# Mutating a minibinder against a Chitinophaga sigma factor

The target was an RNA polymerase sigma-70 factor of the ECF subfamily, from Chitinophaga.

Target sequence: MNQLRTSKIEKNWHLLAGGDREGLYECFDLFYDDLFRLGVALYRDVDLVQGCINELFLELWKIRERLKEVQNIQQYVITIFKRLLYKASNGAKVVLFDEAVHMELTQSSYEEMLIALQTDEGLKAKLQVAMKQLSGRQMQLVQMRFYEGRGFKEMAEVTGLTERTIYNTLHNALQVLRKEMD

Starting binder: DEEYIDEAFGYVQQLAELIAALREAIEKYDAVAGEGGPEGRKKRRELIEEIADLQQQIREVMRALQEALNRHQ

Predicted starting complex, target first:
Amino acid sequence: MNQLRTSKIEKNWHLLAGGDREGLYECFDLFYDDLFRLGVALYRDVDLVQGCINELFLELWKIRERLKEVQNIQQYVITIFKRLLYKASNGAKVVLFDEAVHMELTQSSYEEMLIALQTDEGLKAKLQVAMKQLSGRQMQLVQMRFYEGRGFKEMAEVTGLTERTIYNTLHNALQVLRKEMD
Amino acid sequence: DEEYIDEAFGYVQQLAELIAALREAIEKYDAVAGEGGPEGRKKRRELIEEIADLQQQIREVMRALQEALNRHQ
């Protein structure tokens, strides 16, 4: 998967370097999603990000005769893109969306950046595991409170528990969820 | 206090909904990942933007949940 895409990048980079416009268009297609994800993670300004992607590939076309000498294509592209984003952000009133994410991504290698941007299945797995860690009683009380809309007094009457025990049980369920999702 | 419990589980519910929406957006992205050209790029841009927005909302809700839990330690 990544090896096939890397091979296509190398082929089309060589074509671009040789002056073939189809090589340029294919490189644009191959890099676009990663560049867009990086730019949006850093600045949350779609127009700025799209403009910088376009400017990047215009620049690559201008300097195409020098591109055969590039050793790490992906890192080269990302380095230029980060410079364009930084320059554009200093000329616009763009507030950084998340400083911790921005600092991490600007200091990361290309590979670390791609991993950080693709960690969506981890959140789903954490929530599912956390829900499975709840006891049957914890889940029962969660269902009664939030799906059935019952007050603590009614829940106490139905279950035979005190309202304090119901509160403590739900509080402990929240602590399980927090621990498993951290 | 019932208000604290309701607030915290409200965040848990929001997380579940956001994660389901995130999964759905990723599945849509994977379904169109092979489409080339300007139209394919437009479809993927819209989904990448949606994915990034959902990820940010999830981070914000997780932070809010943690803050609510910390207030009641």
């Amino acid at each position: 998967m990544n090896q096939l895409r890397t091979s296509k990048i190398e082929k089309n980079w060589h074509l671009l370097a040789g002056g073939d416009r189809e090589g340029l268009y294919e490189c644009f297609d191959l890099f676009y999603d990663d560049l867009f994800r990086l730019g949006v993670a850093l600045y949350r300004d779609v127009d700025l990000v799209q403009g910088c992607i376009n400017e990047l590939f215009l620049e690559l076309w201008k300097i195409r005769e020098r591109l055969k000498e590039v050793q790490n294509i992906q890192q080269y592209v990302i380095t230029i893109f980060k410079r364009l984003l930084y320059k554009a952000s200093n000329g616009a009133k763009v507030v950084l969306f998340d400083e911790a994410v921005h600092m991490e991504l600007t200091q990361s290698s290309y590979e670390e950046m791609l991993i950080a941007l693709q960690t969506d299945e981890g959140l789903k797995a954490k929530l599912q595991v956390a829900m499975k860690q709840l006891s049957g009683r914890q889940m029962q009380l969660v269902q009664m409170r939030f799906y059935e809309g019952r007050g603590f007094k009614e829940m106490a009457e139905v279950t035979g528990l005190t309202e304090r025990t119901i509160y403590n049980t739900l509080h402990n369920a929240l602590q399980v969820l927090r621990k498993e999702m951290d | 206090d019932e208000e604290y419990i309701d607030e915290a589980f409200g965040y848990v519910q929001q997380l579940a909904e956001l994660i389901a929406a995130l999964r759905e957006a990723i599945e849509k992205y994977d379904a169109v990942a092979g489409e080339g050209g300007p139209e394919g790029r437009k479809k993927r841009r819209e989904l990448i933007e949606e994915i990034a927005d959902l990820q940010q909302q999830i981070r914000e809700v997780m932070r809010a949940l943690q803050e609510a839990l910390n207030r009641h330690q």

All structures and outcomes here were predicted rather than measured, and real binding may differ.

## 1. Ile5Val and Gln56Asp

The starting binder, our initial working design, had no reliable placement on the target, so neither Ile5 in helix 1 nor Gln56 in helix 2 had known partners. Together, Ile5Val and Gln56Asp lowered predicted affinity. This mutant could not be placed either, leaving the loss unexplained, and it was dropped.

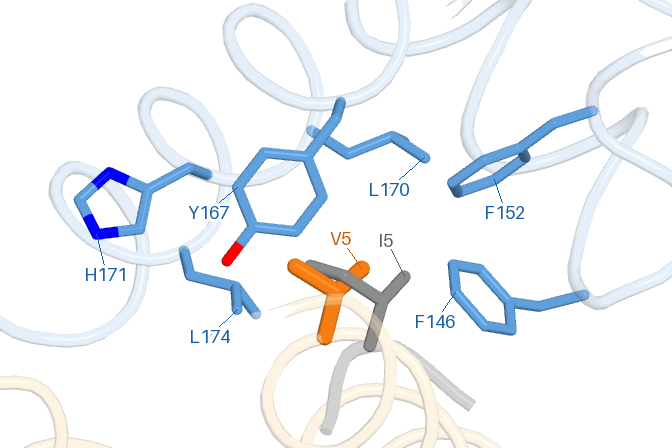
Ile5Val is shown with target Phe146, Tyr167 and Leu174, with the old side chain gray, the new one orange and target residues blue. The close-ups each come from a single predicted structure, whose polar contacts are dashed; a bond that most other predictions lack is treated as absent in the text.

## 2. Glu2Ala and Gln73Glu

Binder Glu2 in helix 1 and Gln73 at the chain's end had no assignable contacts. Given Glu2Ala and Gln73Glu, predicted binding stayed about level. The pose remained uncertain, and neither mutation was kept.

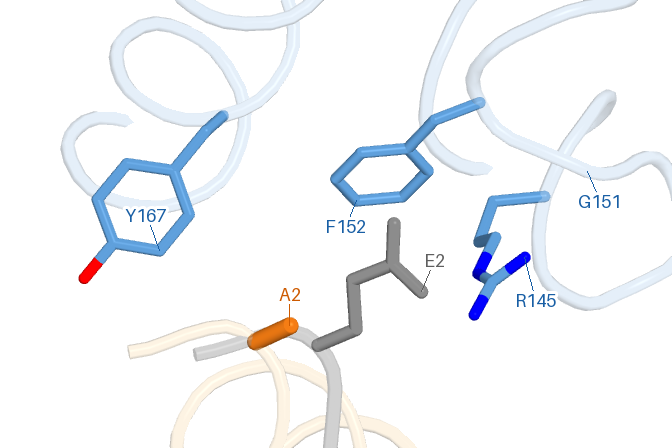
Glu2Ala is shown with target Arg145, Phe152 and Tyr167.

## 3. Leu15Val

Leu15Val shortened a helix 1 side chain whose partners were unknown. The mutant behaved in the model much like the working design. It still lacked a dependable pose and was set aside.

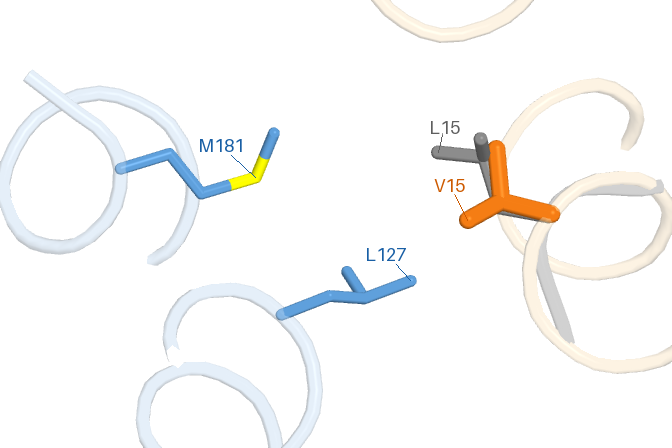
Leu15Val is shown with target Leu127 and Met181.

## 4. Gln55Arg and Gln56Met

Gln55Arg and Gln56Met replaced adjacent helix 2 glutamines, neither with established contacts. In a word, the prediction was neutral. No trustworthy placement emerged, and both glutamines stayed.

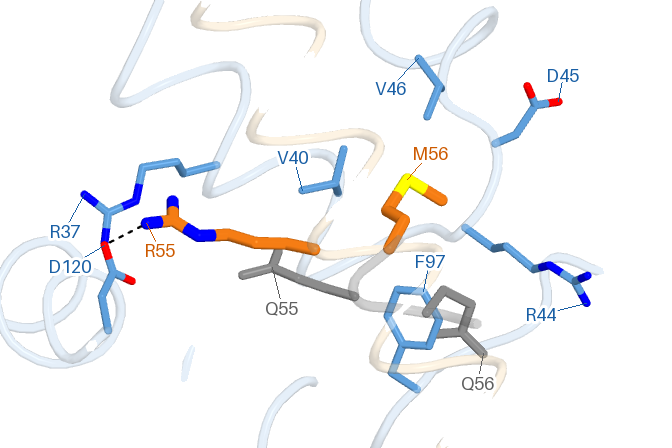
Gln55Arg and Gln56Met are shown with target Arg37, Val40, Phe97 and Asp120.

## 5. Arg45Glu

Arg45Glu reversed the charge of a helix 2 residue with no defined partners. Its computed effect on binding was strongly favorable, and it entered the working design. The binder now had a credible pose, with Glu45 hydrogen-bonding to target Tyr32 and Gln50 and resting against Tyr32 and Phe36. The shorter, acidic side chain probably suited this mix of polar groups and aromatic rings better than arginine.

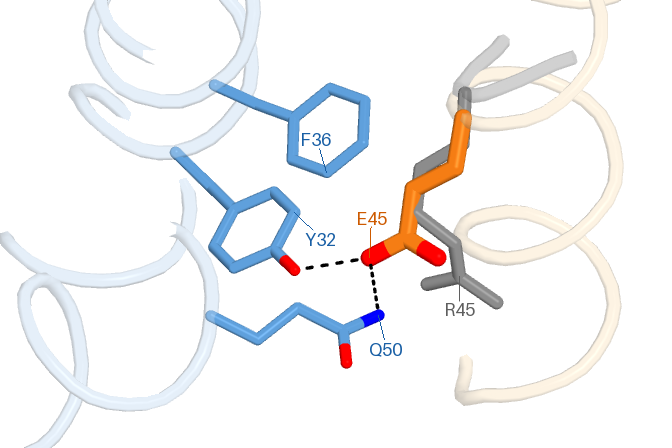
Arg45Glu is shown with target Tyr32, Phe36 and Gln50.

## 6. Arg41Met and Glu45Tyr

In helix 2, Arg41 formed a salt bridge with target Asp29 and lay against Phe28 and Tyr32, while Glu45 engaged target Tyr32, Phe36 and Gln50. Arg41Met with Glu45Tyr sharply lowered predicted affinity and was rejected. The pose became uncertain again, perhaps because polar anchors were removed, though neither mutation could be blamed alone.

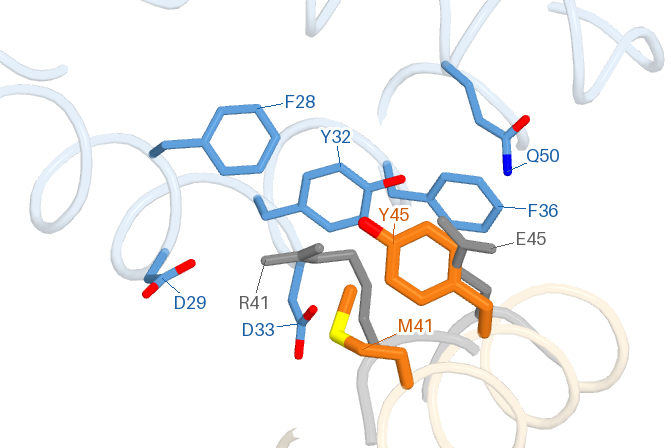
Arg41Met and Glu45Tyr are overlaid on the earlier pose, with target Asp29, Tyr32 and Gln50.

## 7. Glu49Leu

Glu49 in helix 2 lay against target Phe36 and Val46. Given Glu49Leu, predicted binding rose, and the mutation was kept. Leucine retained both partners and added target Val40. This nonpolar patch likely preferred hydrocarbon to a carboxylate, which is costly to strip of water. The gain came despite losses elsewhere, including binder Gln56's hydrogen bond to the backbone of target Phe97.

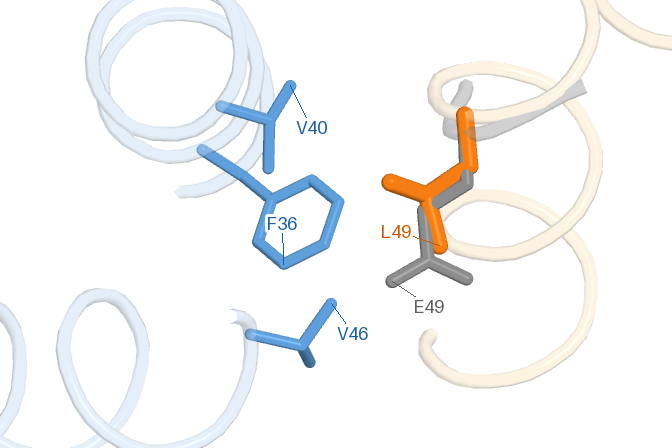
Glu49Leu is shown with target Phe36, Val40 and Val46.

## 8. Glu45Gln

Glu45Gln neutralized the binder glutamate that hydrogen-bonded to target Tyr32 and Gln50 and leaned on Tyr32 and Phe36. The mutant behaved as a severely compromised binder in the model and was discarded. Glutamine kept the hydrogen bonds and the Phe36 contact but no longer packed against Tyr32. That small difference hardly explained so large a loss, suggesting that the charge itself mattered.

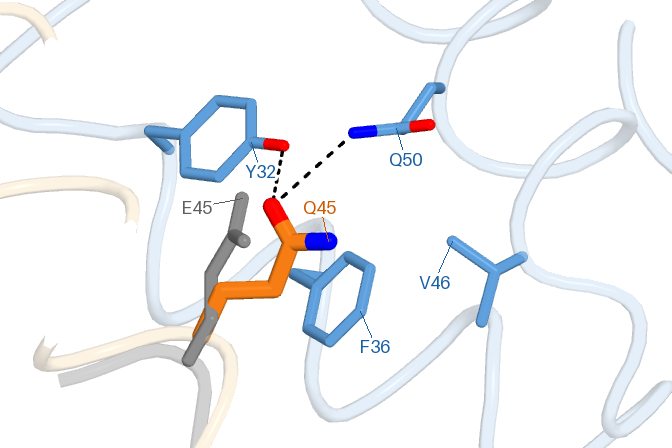
Glu45Gln is shown with target Tyr32, Phe36 and Gln50.

## 9. Ile19Phe and Ala52Gln

Ile19 in helix 1 contacted target Leu123, Lys124 and Leu127, while Ala52 in helix 2 only grazed target Val40. In a word, the prediction for Ile19Phe with Ala52Gln was better, and both were carried forward.

Phe19 kept target Leu123 and Lys124. Gln52 hydrogen-bonded to the backbone of target Arg37 and reached Ala41 and Phe97. Elsewhere, binder Phe9 gained target Ala173, while losses included binder Arg23's salt bridge to target Glu121. Glutamine plausibly filled space that alanine left open, but neither mutation was tested alone.

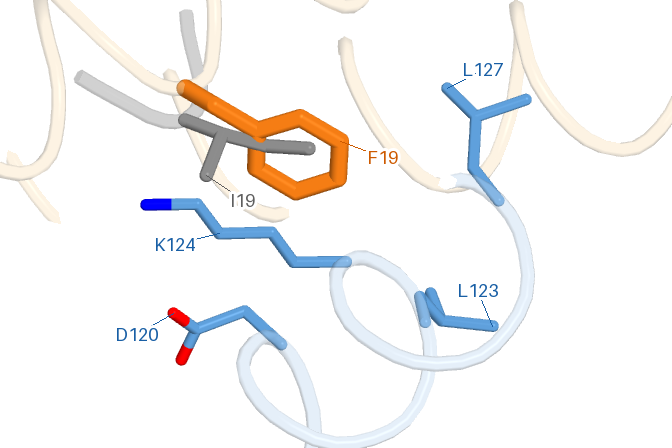
Ile19Phe is shown with target Leu123, Lys124 and Leu127.

## 10. Glu2Asp

Glu2Asp shortened a helix 1 residue that formed a salt bridge with target Arg145 and touched Phe152. The call on predicted binding was neutral, and Glu2 stayed. Aspartate only brushed those partners and target Tyr167, and binder Arg41 lost its bridge to target Asp29. Neither salt bridge therefore seemed essential.

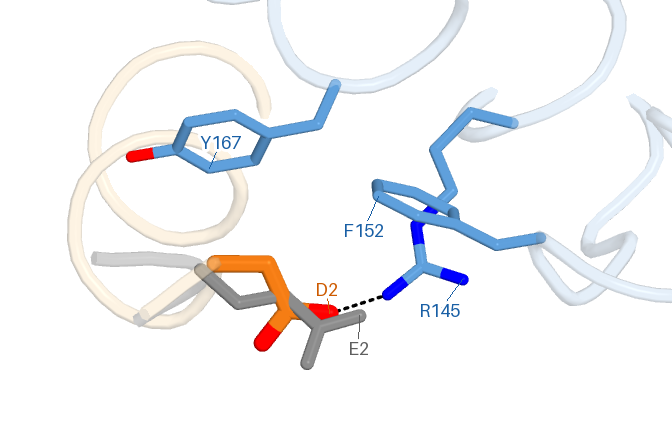
Glu2Asp is shown with target Arg145, Phe152 and Tyr167.

## 11. Leu22Asn and Gln66Gly

Leu22 in helix 1 skimmed target Asp120, and Gln66 in helix 2 scarcely reached target Met181. Leu22Asn with Gln66Gly left predicted affinity essentially unchanged and was not adopted. Asn22 lightly touched target Thr119 and Asp120, while Gly66 had no consistent partner. Both positions were probably peripheral.

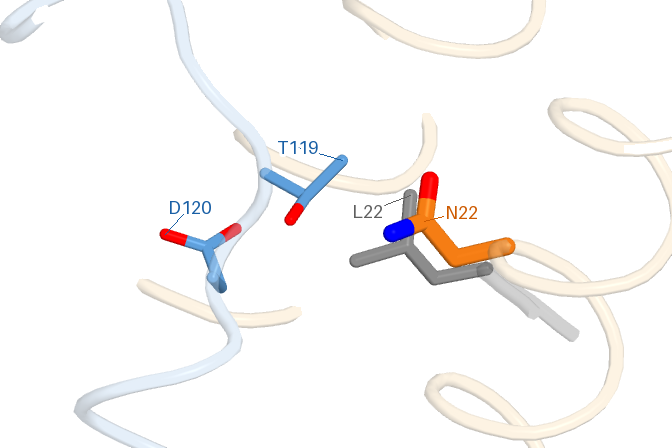
Leu22Asn is shown with target Thr119 and Asp120.

## 12. Val12Lys and Ile48Phe

Val12 in helix 1 rested on target Met131, and Ile48 in helix 2 sat against target Asp33, Phe36 and Arg37. Given Val12Lys and Ile48Phe, predicted binding dropped steeply, and both were rejected. The binder could no longer be placed reliably. A buried lysine charge, an oversized ring or both could have been responsible.

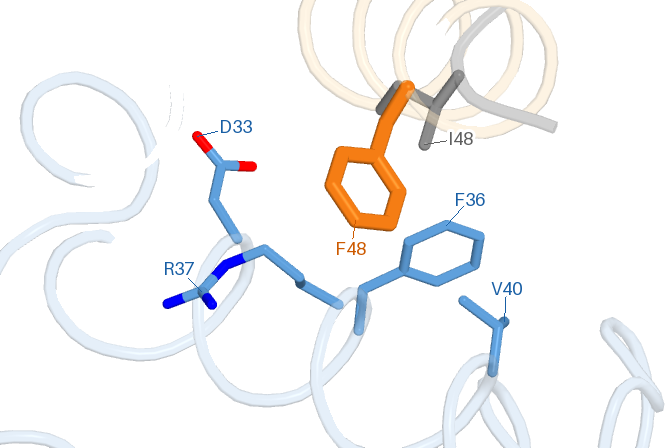
Ile48Phe is shown with target Asp33, Phe36 and Arg37.

## 13. Asp1Ser and Arg59Val

The binder's terminal Asp1 grazed target Tyr167, and Arg59 in helix 2 lay on target Phe97. With Asp1Ser and Arg59Val, the mutant was modelled as roughly equivalent to the working design, which stayed in place. Ser1's backbone hydrogen-bonded to Tyr167, while Val59 left Phe97 and only brushed target Thr119 and Leu123. Gains and losses may have cancelled.

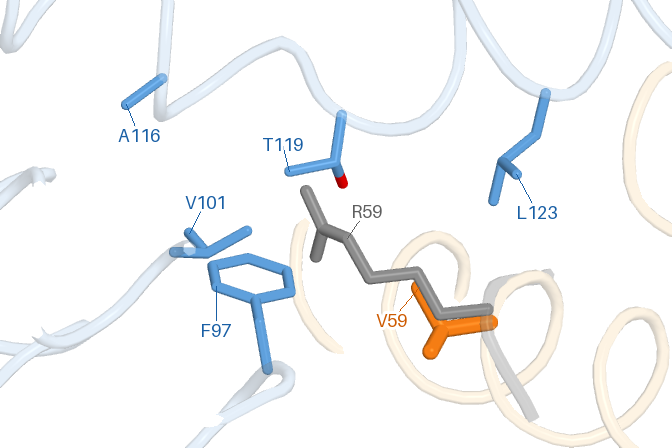
Arg59Val is shown with target Phe97, Thr119 and Leu123.

## 14. Tyr4Gln and Ile26Arg

In helix 1, Tyr4 hydrogen-bonded to target His171 and packed against it and Leu174, whereas Ile26 had no regular partner. In a word, the prediction for Tyr4Gln with Ile26Arg was better, and both joined the working design.

Gln4 kept only Leu174, but Arg26 formed a salt bridge with target Asp120. Binder Gln55 also reached Asp120, and binder Arg63 paired with target Asp98. Better charge matching was a plausible cause, although the two mutations were never separated.

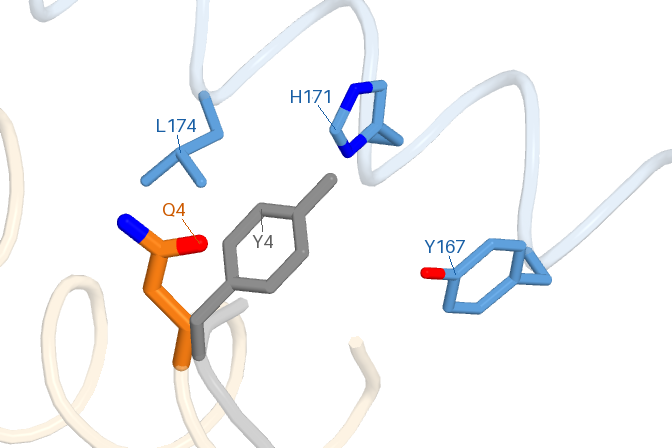
Tyr4Gln is shown with target Tyr167, His171 and Leu174.

## 15. Gln4Ile and Arg41Leu

Binder Gln4 contacted target Leu174, while binder Arg41 paired with target Asp29 and leaned on Tyr32. For Gln4Ile with Arg41Leu, the call on predicted binding was strongly unfavorable, and neither was kept. Ile4 hardly reached Leu174, and Leu41 met a different target patch: Glu99, His102 and Met103. Binder Tyr29, Gln52 and Met62 also lost contacts, suggesting that the pair had shifted the whole binder.

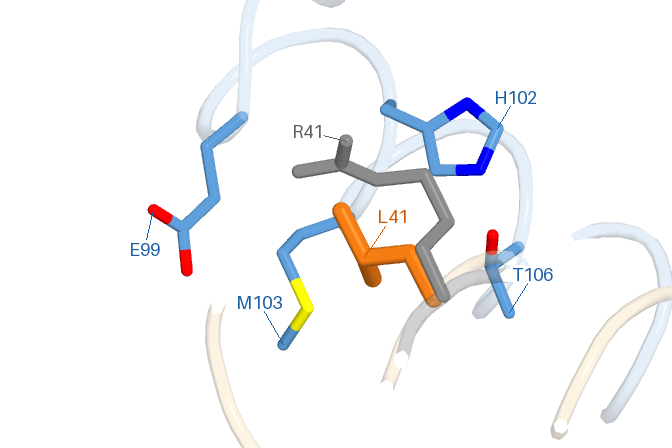
Arg41Leu is shown with target Glu99, His102 and Met103, with the old binder overlaid on the new pose.

## 16. Glu45Ile

Glu45Ile put a nonpolar side chain where the binder's glutamate met target Tyr32, Phe36 and Gln50. It lowered predicted affinity, so Glu45 stayed. Isoleucine still packed against both rings but could not hydrogen-bond, which probably contributed. Yet glutamine had kept those bonds and suffered a larger drop, so glutamate's advantage seemed to combine charge, hydrogen bonding and fit.

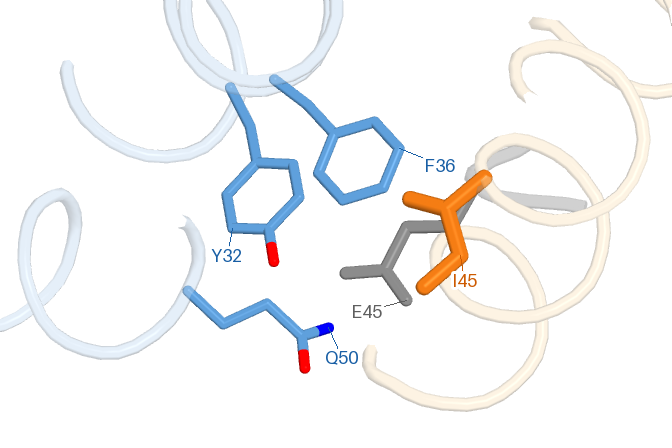
Glu45Ile is shown with target Tyr32, Phe36 and Gln50.

## The best design and what the target favored

The best design carried Tyr4Gln, Ile19Phe, Ile26Arg, Arg45Glu, Glu49Leu and Ala52Gln. It had a confidently modelled interface and was predicted to bind far better than the start.

Final binder: DEEQIDEAFGYVQQLAELFAALREAREKYDAVAGEGGPEGRKKREELILEIQDLQQQIREVMRALQEALNRHQ

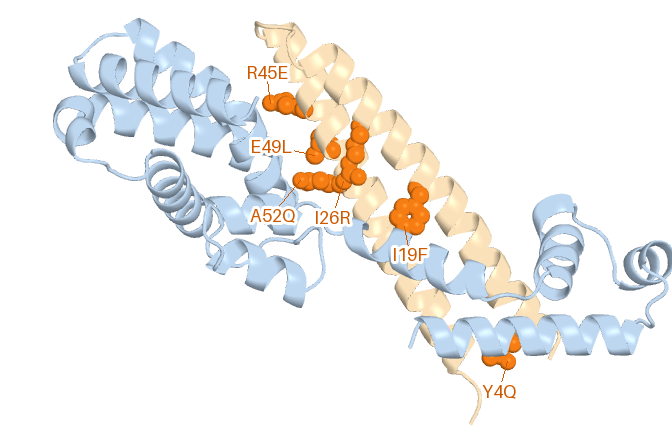
The final complex is shown with the target pale blue, the binder pale orange and side chains that differ from the start as orange spheres.

The predictions most clearly favored glutamate at binder position 45, facing target Tyr32, Phe36 and Gln50, and leucine at 49, against target Phe36, Val40 and Val46. With evidence only from pairs, they also favored glutamine at 52, reaching the target backbone, alongside phenylalanine at 19, and arginine at 26, opposite target Asp120, alongside glutamine at 4.

Nonpolar binder residues supplied much of the remaining modelled interface. Ile5 and Phe9 met target Phe146 and Leu174, Val12 met target Met131, Ile48 met target Phe36, and Met62 and Leu69 met target Met181. Binder positions 1, 2, 22, 59 and 66 tolerated the mutations tried.

The predictions argued against replacing Glu45, even with glutamine, or returning an acid to position 49. Less certainly, because these mutations came in pairs, they disfavored a nonpolar replacement for Arg41, lysine at 12 and a bulky ring at 48.